# Side-chain recognition in a minibinder against peptidase M22 glycoprotease

The target was peptidase M22 glycoprotease from Thermaceae.

Target sequence: MNVLAIDTATPYLVLGTLDAERTLRRGRRHAETLIADLEAFLSGIGLEPARLDLIVVGEGPGSYTGIRVAVATAMGLARGLDVPVVGASSLAAAAARARGRVRAAFEARNRQVYTAAYRVEDLPAEQEPPARLAAGALPRGDACLLWNAPPSGRALARLGLARWNRGDARLVPVYL

Starting binder sequence: SRPRRRLTDEEKRGLIVDYIVQVQLDVPDLDLDSPAVKANLDKFARLVFGTPGQAEEARRQAKARLARLRG

Co-folded model of the target and the binder:
Amino acid sequence: MNVLAIDTATPYLVLGTLDAERTLRRGRRHAETLIADLEAFLSGIGLEPARLDLIVVGEGPGSYTGIRVAVATAMGLARGLDVPVVGASSLAAAAARARGRVRAAFEARNRQVYTAAYRVEDLPAEQEPPARLAAGALPRGDACLLWNAPPSGRALARLGLARWNRGDARLVPVYL
Amino acid sequence: SRPRRRLTDEEKRGLIVDYIVQVQLDVPDLDLDSPAVKANLDKFARLVFGTPGQAEEARRQAKARLARLRG
Repeated sequence: MNVLAIDTATPYLVLGTLDAERTLRRGRRHAETLIADLEAFLSGIGLEPARLDLIVVGEGPGSYTGIRVAVATAMGLARGLDVPVVGASSLAAAAARARGRVRAAFEARNRQVYTAAYRVEDLPAEQEPPARLAAGALPRGDACLLWNAPPSGRALARLGLARWNRGDARLVPVYL
Repeated sequence: SRPRRRLTDEEKRGLIVDYIVQVQLDVPDLDLDSPAVKANLDKFARLVFGTPGQAEEARRQAKARLARLRG
């Protein structure tokens, strides 16, 4: 199963398959380089675009413009390659960089954060839904806090594949 | 892998035009005339169609379509 994951909810351009990933700090310039970075990633792992079976895109929450760029790119590729698109949580994919009880948080505008809590053994299991909070209101506790950690491209691909296998083929961007 | 529908050159170009229009609407400050954006669109056509040959005409058609949307 050849799965491609793309996320631009954070300043990182995140690319992944089930077995490989690339994380690049592109800031607000993803729209200018995304396709070139994607081509280089696929070439580097020897995966032809025509062999893709599923595209997974990060739903956010995060950068409004970033999420829209990733979604537009995923939909454009999907239509051109005739493959399905599904969404997956950007916060869940970030949480996958740790194990156990994990809180992922992304910096937002106006001194706020996007955050959710997960239990991570293999794939992140949501314990709290995504929320937008004042930065000072971020819960303190014994969960591992991942602050502005880039989503894992491999985890995003795996989360999207799991959703696809359940018959839940949705893409619903999270704008908080 | 499932069988894929063959697309005509016109259909391929239409998909590229749709992509450019959507990205420009989402990123109003994107300069479609910049060398970086042109190179990025050539690579999009290569990824989807195996050749960059439709990207330049698609860019011109997208610019015309955006101008009509703006009035």

All structures were predicted, and every effect was computed by comparing modelled interfaces rather than measured.

## 1. Lys43Trp

Lys43, in the binder's second helix, lay against target Ala36 and formed a salt bridge with Glu39. Predicted affinity decreased with tryptophan, and the starting sequence remained the working design.

The indole contacted target Ile35, Leu38 and Glu39, hydrogen-bonding to the last, but the binder shifted. Although contacts appeared elsewhere, binder Arg4 lost its hydrogen bonds to the target backbone at Ala50, Leu52 and Leu81. Accommodating the large ring probably disturbed this distant attachment.

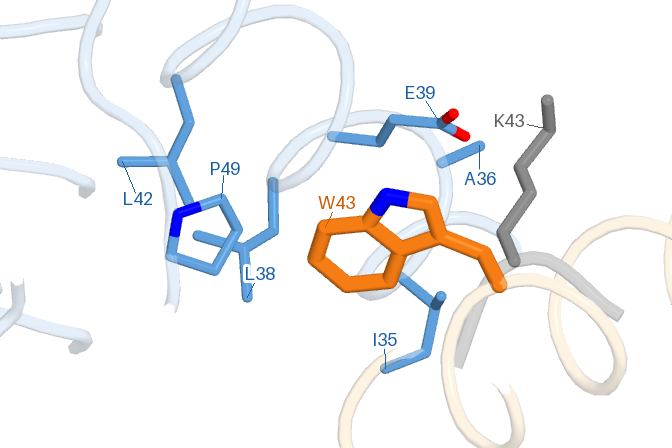
Lys43Trp near target Ile35, Ala36, Leu38 and Glu39, with the old side chain gray, the new one orange and target residues blue. Dashes in these pictures mark polar contacts in a single prediction; the text counts only contacts that most of the models share.

## 2. Phe44Ile

Phe44, also in the second helix, rested on target Ile35, Gly76 and Leu77. The isoleucine variant was far less likely to bind, by the model, and was set aside.

No reliable bound arrangement emerged. Isoleucine is hydrophobic too, so shape is the likelier explanation: a side chain that branches next to the backbone may fit this site poorly.

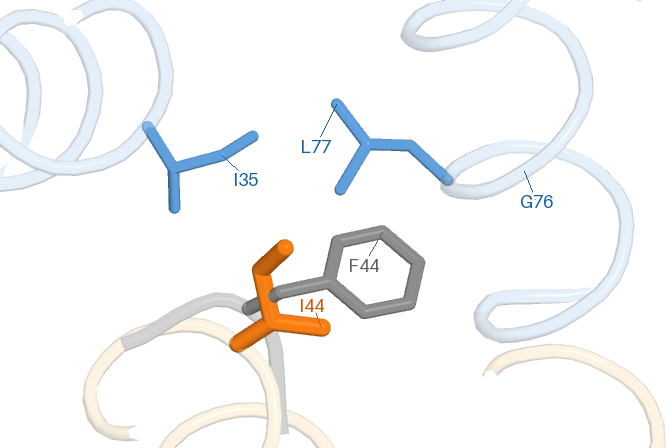
Phe44Ile laid onto the earlier design's pose, with target Ile35, Gly76 and Leu77.

## 3. Leu47Ile

One helical turn further along, binder Leu47 touched target Leu38, Glu39, Pro49 and Leu77. Its isomer was predicted to stabilize the complex greatly, and this variant became the working design.

Ile47 kept steady contact only with Pro49. Elsewhere, binder Val37 met target Glu32, and binder Asn40 gained a hydrogen bond to the backbone of target Leu34. Moving the branch point may have let the whole helix seat better, even though the substituted residue touched less.

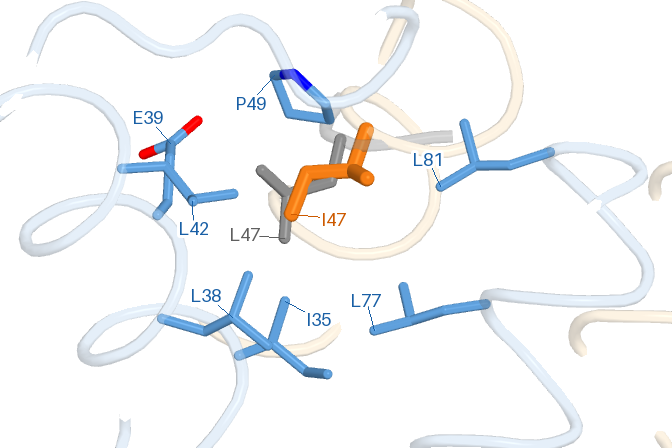
Leu47Ile among target Leu38, Glu39, Pro49, Leu77 and Leu81.

## 4. Asn40Phe

Asn40, in the binder's second helix, nestled against target Glu32, Thr33 and Ile35 and hydrogen-bonded to the backbone of Leu34, Ile35 and Ala36. With phenylalanine, predicted affinity decreased sharply, so asparagine stayed.

The ring touched only Ile35, while binder Leu30 and Val37 parted from target Ala31 and Glu32, respectively. Backbone groups near the start of a helix often need outside hydrogen-bond partners. The small amide probably served the target helix in this way, as a phenyl ring cannot.

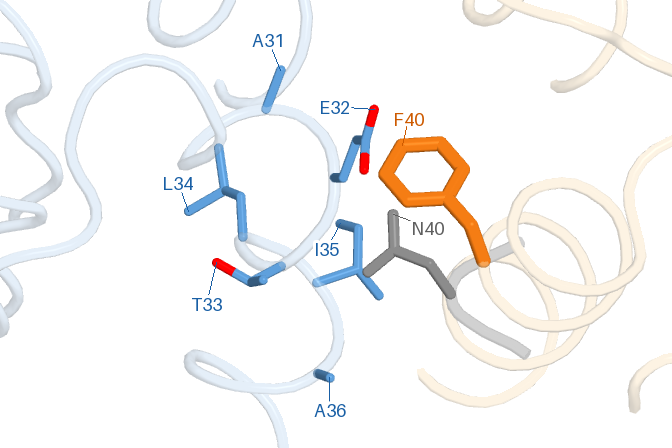
Asn40Phe beside the target segment from Ala31 to Ala36.

## 5. Lys43Leu

In the working design, Lys43 contacted target Ile35 and Ala36 and still paired with Glu39. Leucine was predicted to diminish binding and was not kept.

Leu43 reached only Ala36, and binder Asn40 lost its hydrogen bond to target Leu34. The salt bridge vanished too, but that need not have been the cause: a broad side chain one turn from Asn40 may have held the helices slightly apart.

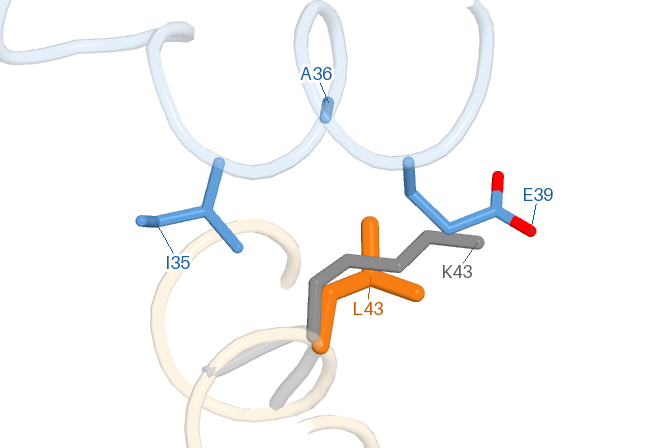
Lys43Leu facing target Ile35, Ala36 and Glu39.

## 6. Asn40Tyr

Tyrosine replaced the binder amide that bonded to the target backbone from Leu34 to Ala36. The substitution was predicted to destabilize the complex severely, leaving the working design as it was.

Tyr40 touched target Glu32 and Ile35 and hydrogen-bonded to the backbone of Ala31. The original bonds disappeared, however, along with packing by binder Leu30 and Val37. A hydroxyl at the end of a large ring apparently could not reproduce the amide's close fit.

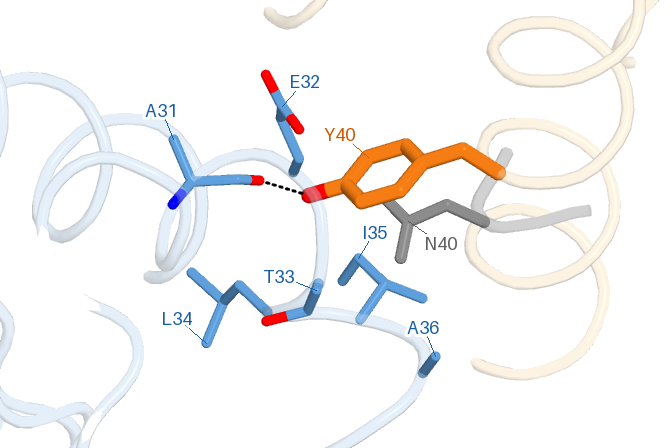
Asn40Tyr with target residues Ala31 through Ala36.

## 7. Ile47Asn

Binder Ile47, which leaned on target Pro49, was exchanged for a polar residue of similar size. By the model, this variant was much less likely to bind, and isoleucine was retained.

The binder could not be placed with confidence. The target surface around Pro49, Leu77 and Leu81 is largely nonpolar, so an amide would probably give up its water there without finding replacement partners.

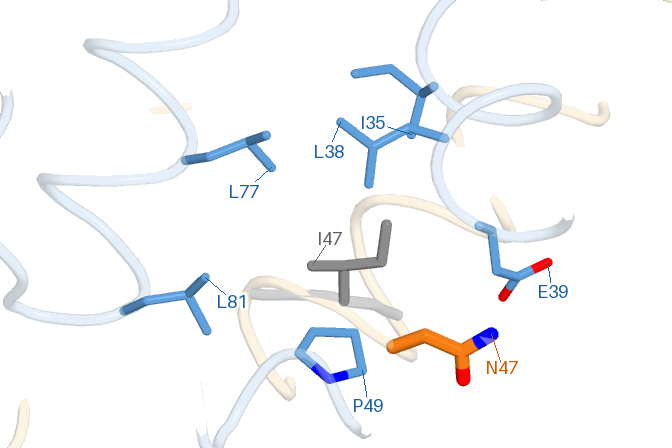
Ile47Asn superimposed on the earlier design's pose, near target Pro49, Leu77 and Leu81.

## 8. Asn40Trp

The largest side chain took the place of binder Asn40, the hydrogen-bond partner of target Leu34, Ile35 and Ala36. A steep decrease in predicted affinity followed, and the variant was dropped.

The prediction gave no dependable pose from which to read contacts. Presumably the indole was too bulky to approach the target backbone as asparagine had.

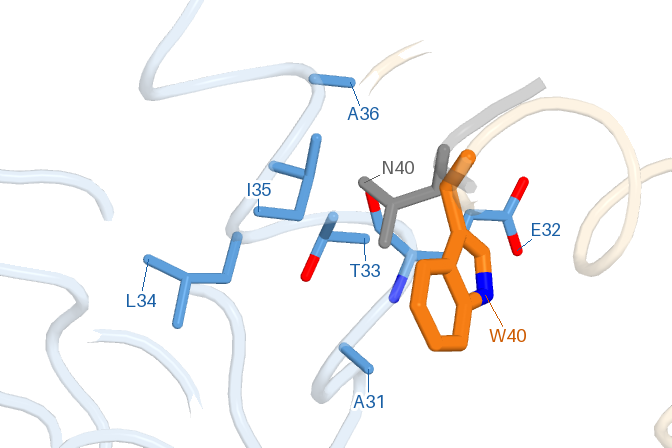
Asn40Trp alongside target Ala31 to Ala36.

## 9. Lys43Ala

Binder Lys43, with its packing on target Ile35 and Ala36 and its salt bridge to Glu39, was trimmed to a methyl group. This was predicted to boost binding, and Ala43 joined Ile47 in the working design.

Alanine still touched the same target residues. In addition, binder Tyr19 reached target Ile35, and binder Arg46 settled against target Glu39. The lysine's salt bridge was thus dispensable. Taken with the tryptophan and leucine variants, the result suggested that a small residue here allowed a closer approach.

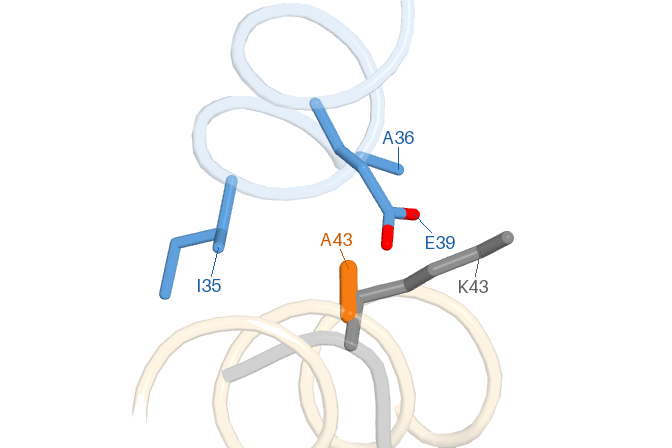
Lys43Ala opposite target Ile35, Ala36 and Glu39.

## 10. Thr8Ser

Thr8, in the loop before the binder's first helix, had no persistent contact with the target. Serine left predicted affinity about the same and was not adopted.

Ser8 made no lasting contact either, so the missing methyl group probably had no role in recognition.

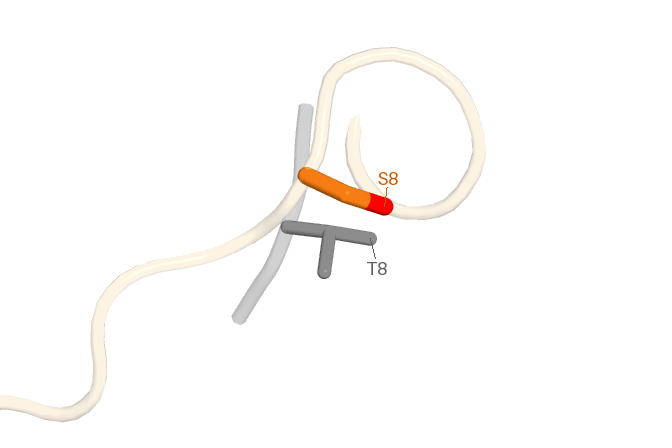
Thr8Ser, with no target residue near enough to be drawn.

## 11. Asn40Trp

Tryptophan was tried again, now with Ala43 present and binder Asn40 still bonded to the backbone of target Leu34 to Ala36. It was predicted to diminish binding greatly, and the working design stood.

This time a pose emerged, with Trp40 touching only target Ile35. Binder Ile47 gained target Leu38, but binder Tyr19 left Ile35 and binder Leu30 lost its packing. A smaller neighbor evidently could not make up for the missing backbone bonds.

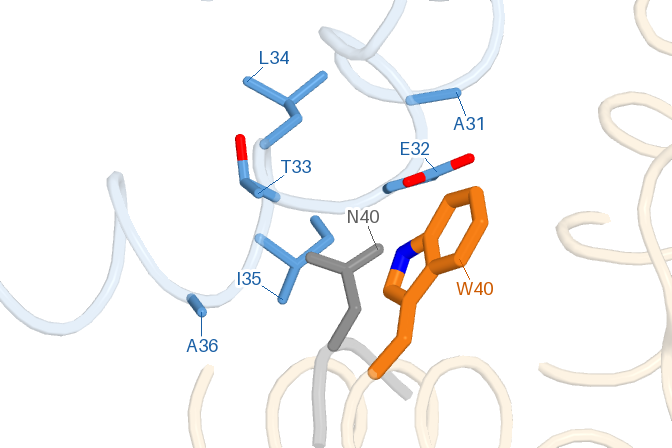
Asn40Trp in the Ala43 design, with target Ala31 through Ala36.

## 12. Arg2His

Arg2, in the binder's N-terminal loop, hydrogen-bonded to the backbone of target Asp82. The histidine variant was about as likely to bind, by the model, and arginine stayed.

His2 found no steady partner. A bond from a presumably flexible, solvent-exposed terminus may have contributed little.

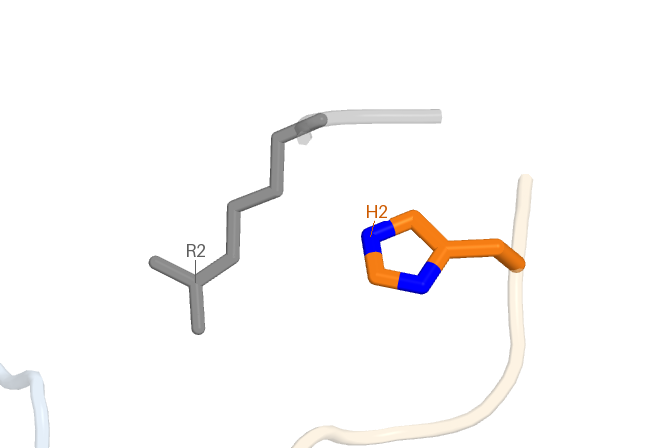
Arg2His, with the old binder laid onto the new pose and no target residue close enough to show.

## 13. Leu30Ser

Leu30, in the loop between the binder's first and second helices, covered target Ala31 and Glu32. Serine was predicted to destabilize the complex and was discarded.

Ser30 only grazed Glu32. Binder Asn40 gained a hydrogen bond to the backbone of target Ala31, and binder Ile47 met target Leu38, but these did not compensate. Leucine probably supplied useful nonpolar cover beside the Asn40 site.

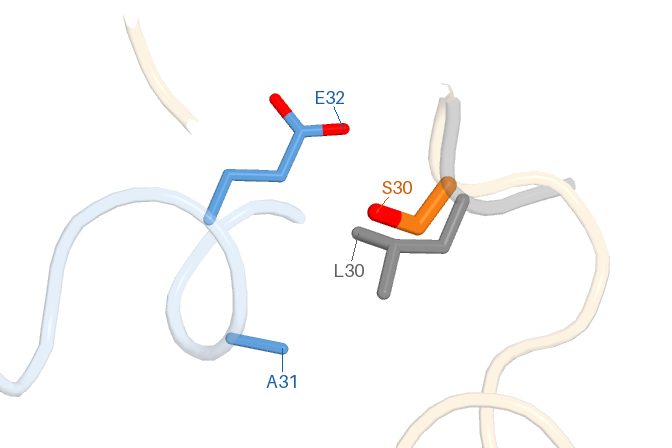
Leu30Ser next to target Ala31 and Glu32.

## 14. Tyr19Asn

Tyr19, in the binder's first helix, lay against target Ile35, Ala72 and Thr73 and hydrogen-bonded to Thr73. Predicted affinity hardly changed with asparagine, and the working design kept tyrosine.

Asn19 gave up the ring's packing but bonded to Thr73 and the backbone of Ala72. Either the polar contacts offset the loss, or the ring had added little.

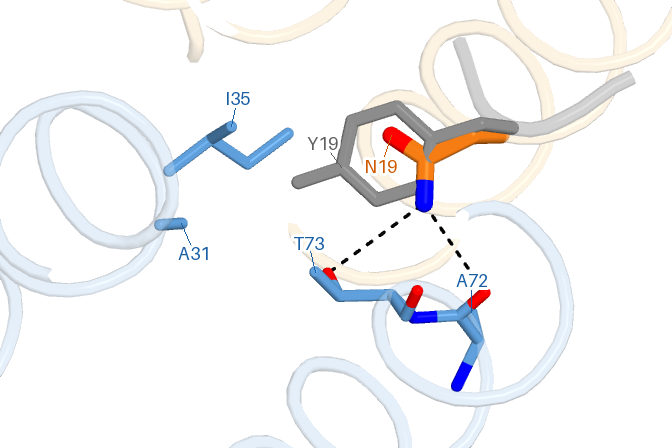
Tyr19Asn near target Ile35, Ala72 and Thr73.

## 15. Phe44Leu

Leucine replaced the binder ring that spanned target Ile35, Gly76 and Leu77. The complex was predicted to be about equally stable, and Phe44 remained.

Leu44 held only the Ile35 contact, so aromaticity appeared unnecessary. The contrast with isoleucine pointed to geometry: leucine and phenylalanine both branch one carbon further from the backbone, which may suit this helical site.

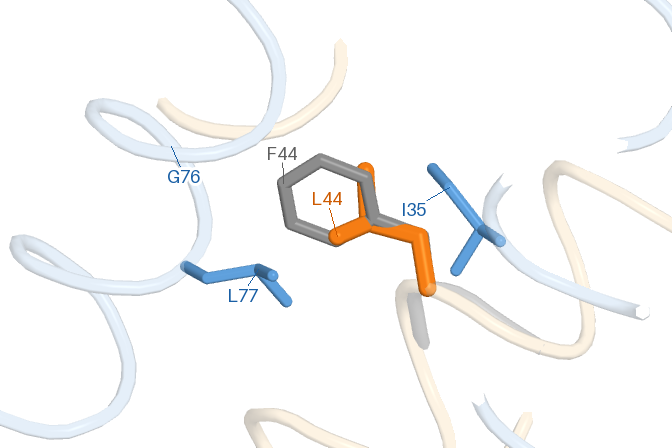
Phe44Leu against target Ile35, Gly76 and Leu77.

## 16. Leu15Phe

Leu15, in the binder's first helix, rested against target Arg79. Predicted affinity increased with phenylalanine, which was carried into the working design.

Phe15 kept Arg79 and extended to target Gly80, which binder Leu7 now touched as well. Binder Tyr19 lost its hydrogen bond to target Thr73. Glycine leaves the helix backbone exposed, and a flat ring plausibly covered that surface better than leucine had.

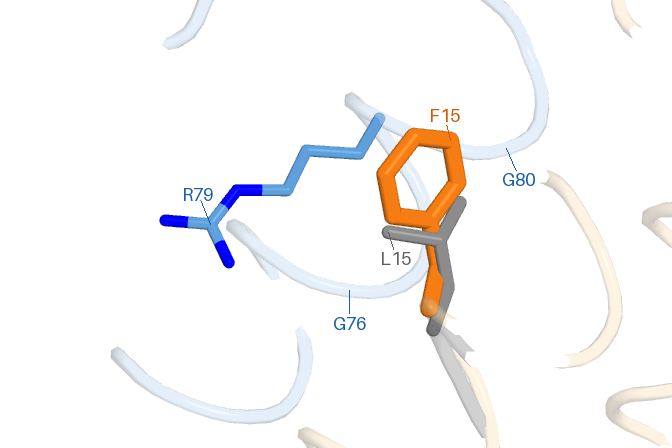
Leu15Phe beside target Gly76, Arg79 and Gly80.

## 17. Tyr19Ala

Binder Tyr19, still in contact with target Ile35, Ala72 and Thr73, was cut back to alanine. No appreciable change in binding was predicted, and the substitution was not carried forward.

Ala19 merely brushed target Ala72 and Gly76. Binder Phe15 lost target Gly80, while binder Ile47 gained target Glu39. Since asparagine was also tolerated, the tyrosine probably mattered less than its contacts implied.

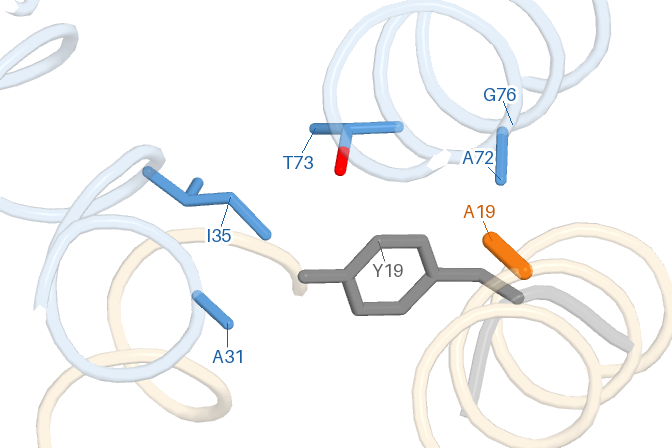
Tyr19Ala with target Ile35, Ala72, Thr73 and Gly76.

## The resulting design and the target's preferences

The best design was Leu15Phe + Lys43Ala + Leu47Ile. By the model, it was far more likely to bind than the starting sequence, and its interface was predicted with confidence.

Final binder sequence: SRPRRRLTDEEKRGFIVDYIVQVQLDVPDLDLDSPAVKANLDAFARIVFGTPGQAEEARRQAKARLARLRG

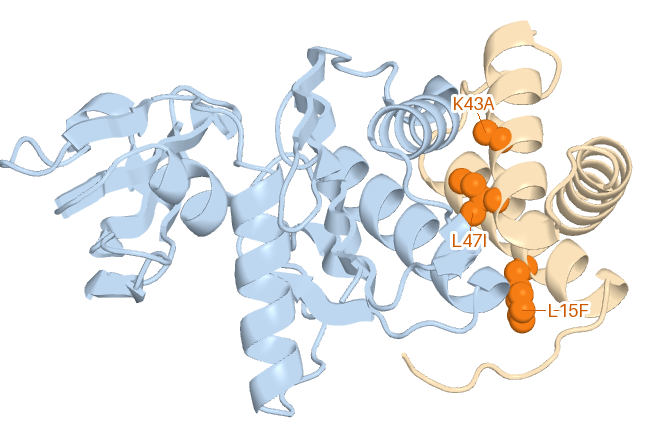
The whole final complex, with the target pale blue, the binder pale orange and side chains that differ from the start as orange spheres.

The predictions favored a closely seated second helix on the binder. Position 40 called for asparagine, whose amide engaged the target backbone from Leu34 to Ala36. Position 43 did best with the small alanine, position 44 accepted phenylalanine or leucine against target Ile35, and position 47 preferred isoleucine, which in the final complex met target Pro49, Leu77 and Leu81.

Around this core, the predictions favored leucine at binder position 30, over target Ala31 and Glu32, and phenylalanine at 15, over target Arg79 and Gly80. Binder positions 2, 8 and 19 tolerated the substitutions tried. Salt bridges joined binder Arg4, Asp26 and Arg46 to target Asp53, Arg68 and Glu39, respectively, but no variant isolated their contribution.

The choices to avoid, by the model, were aromatic rings at binder position 40, bulky hydrophobic residues at 43, isoleucine at 44, and small polar residues at 30 or 47. Leucine and isoleucine ranked in opposite orders at 44 and 47, suggesting that this target asks for a particular shape at each hydrophobic site.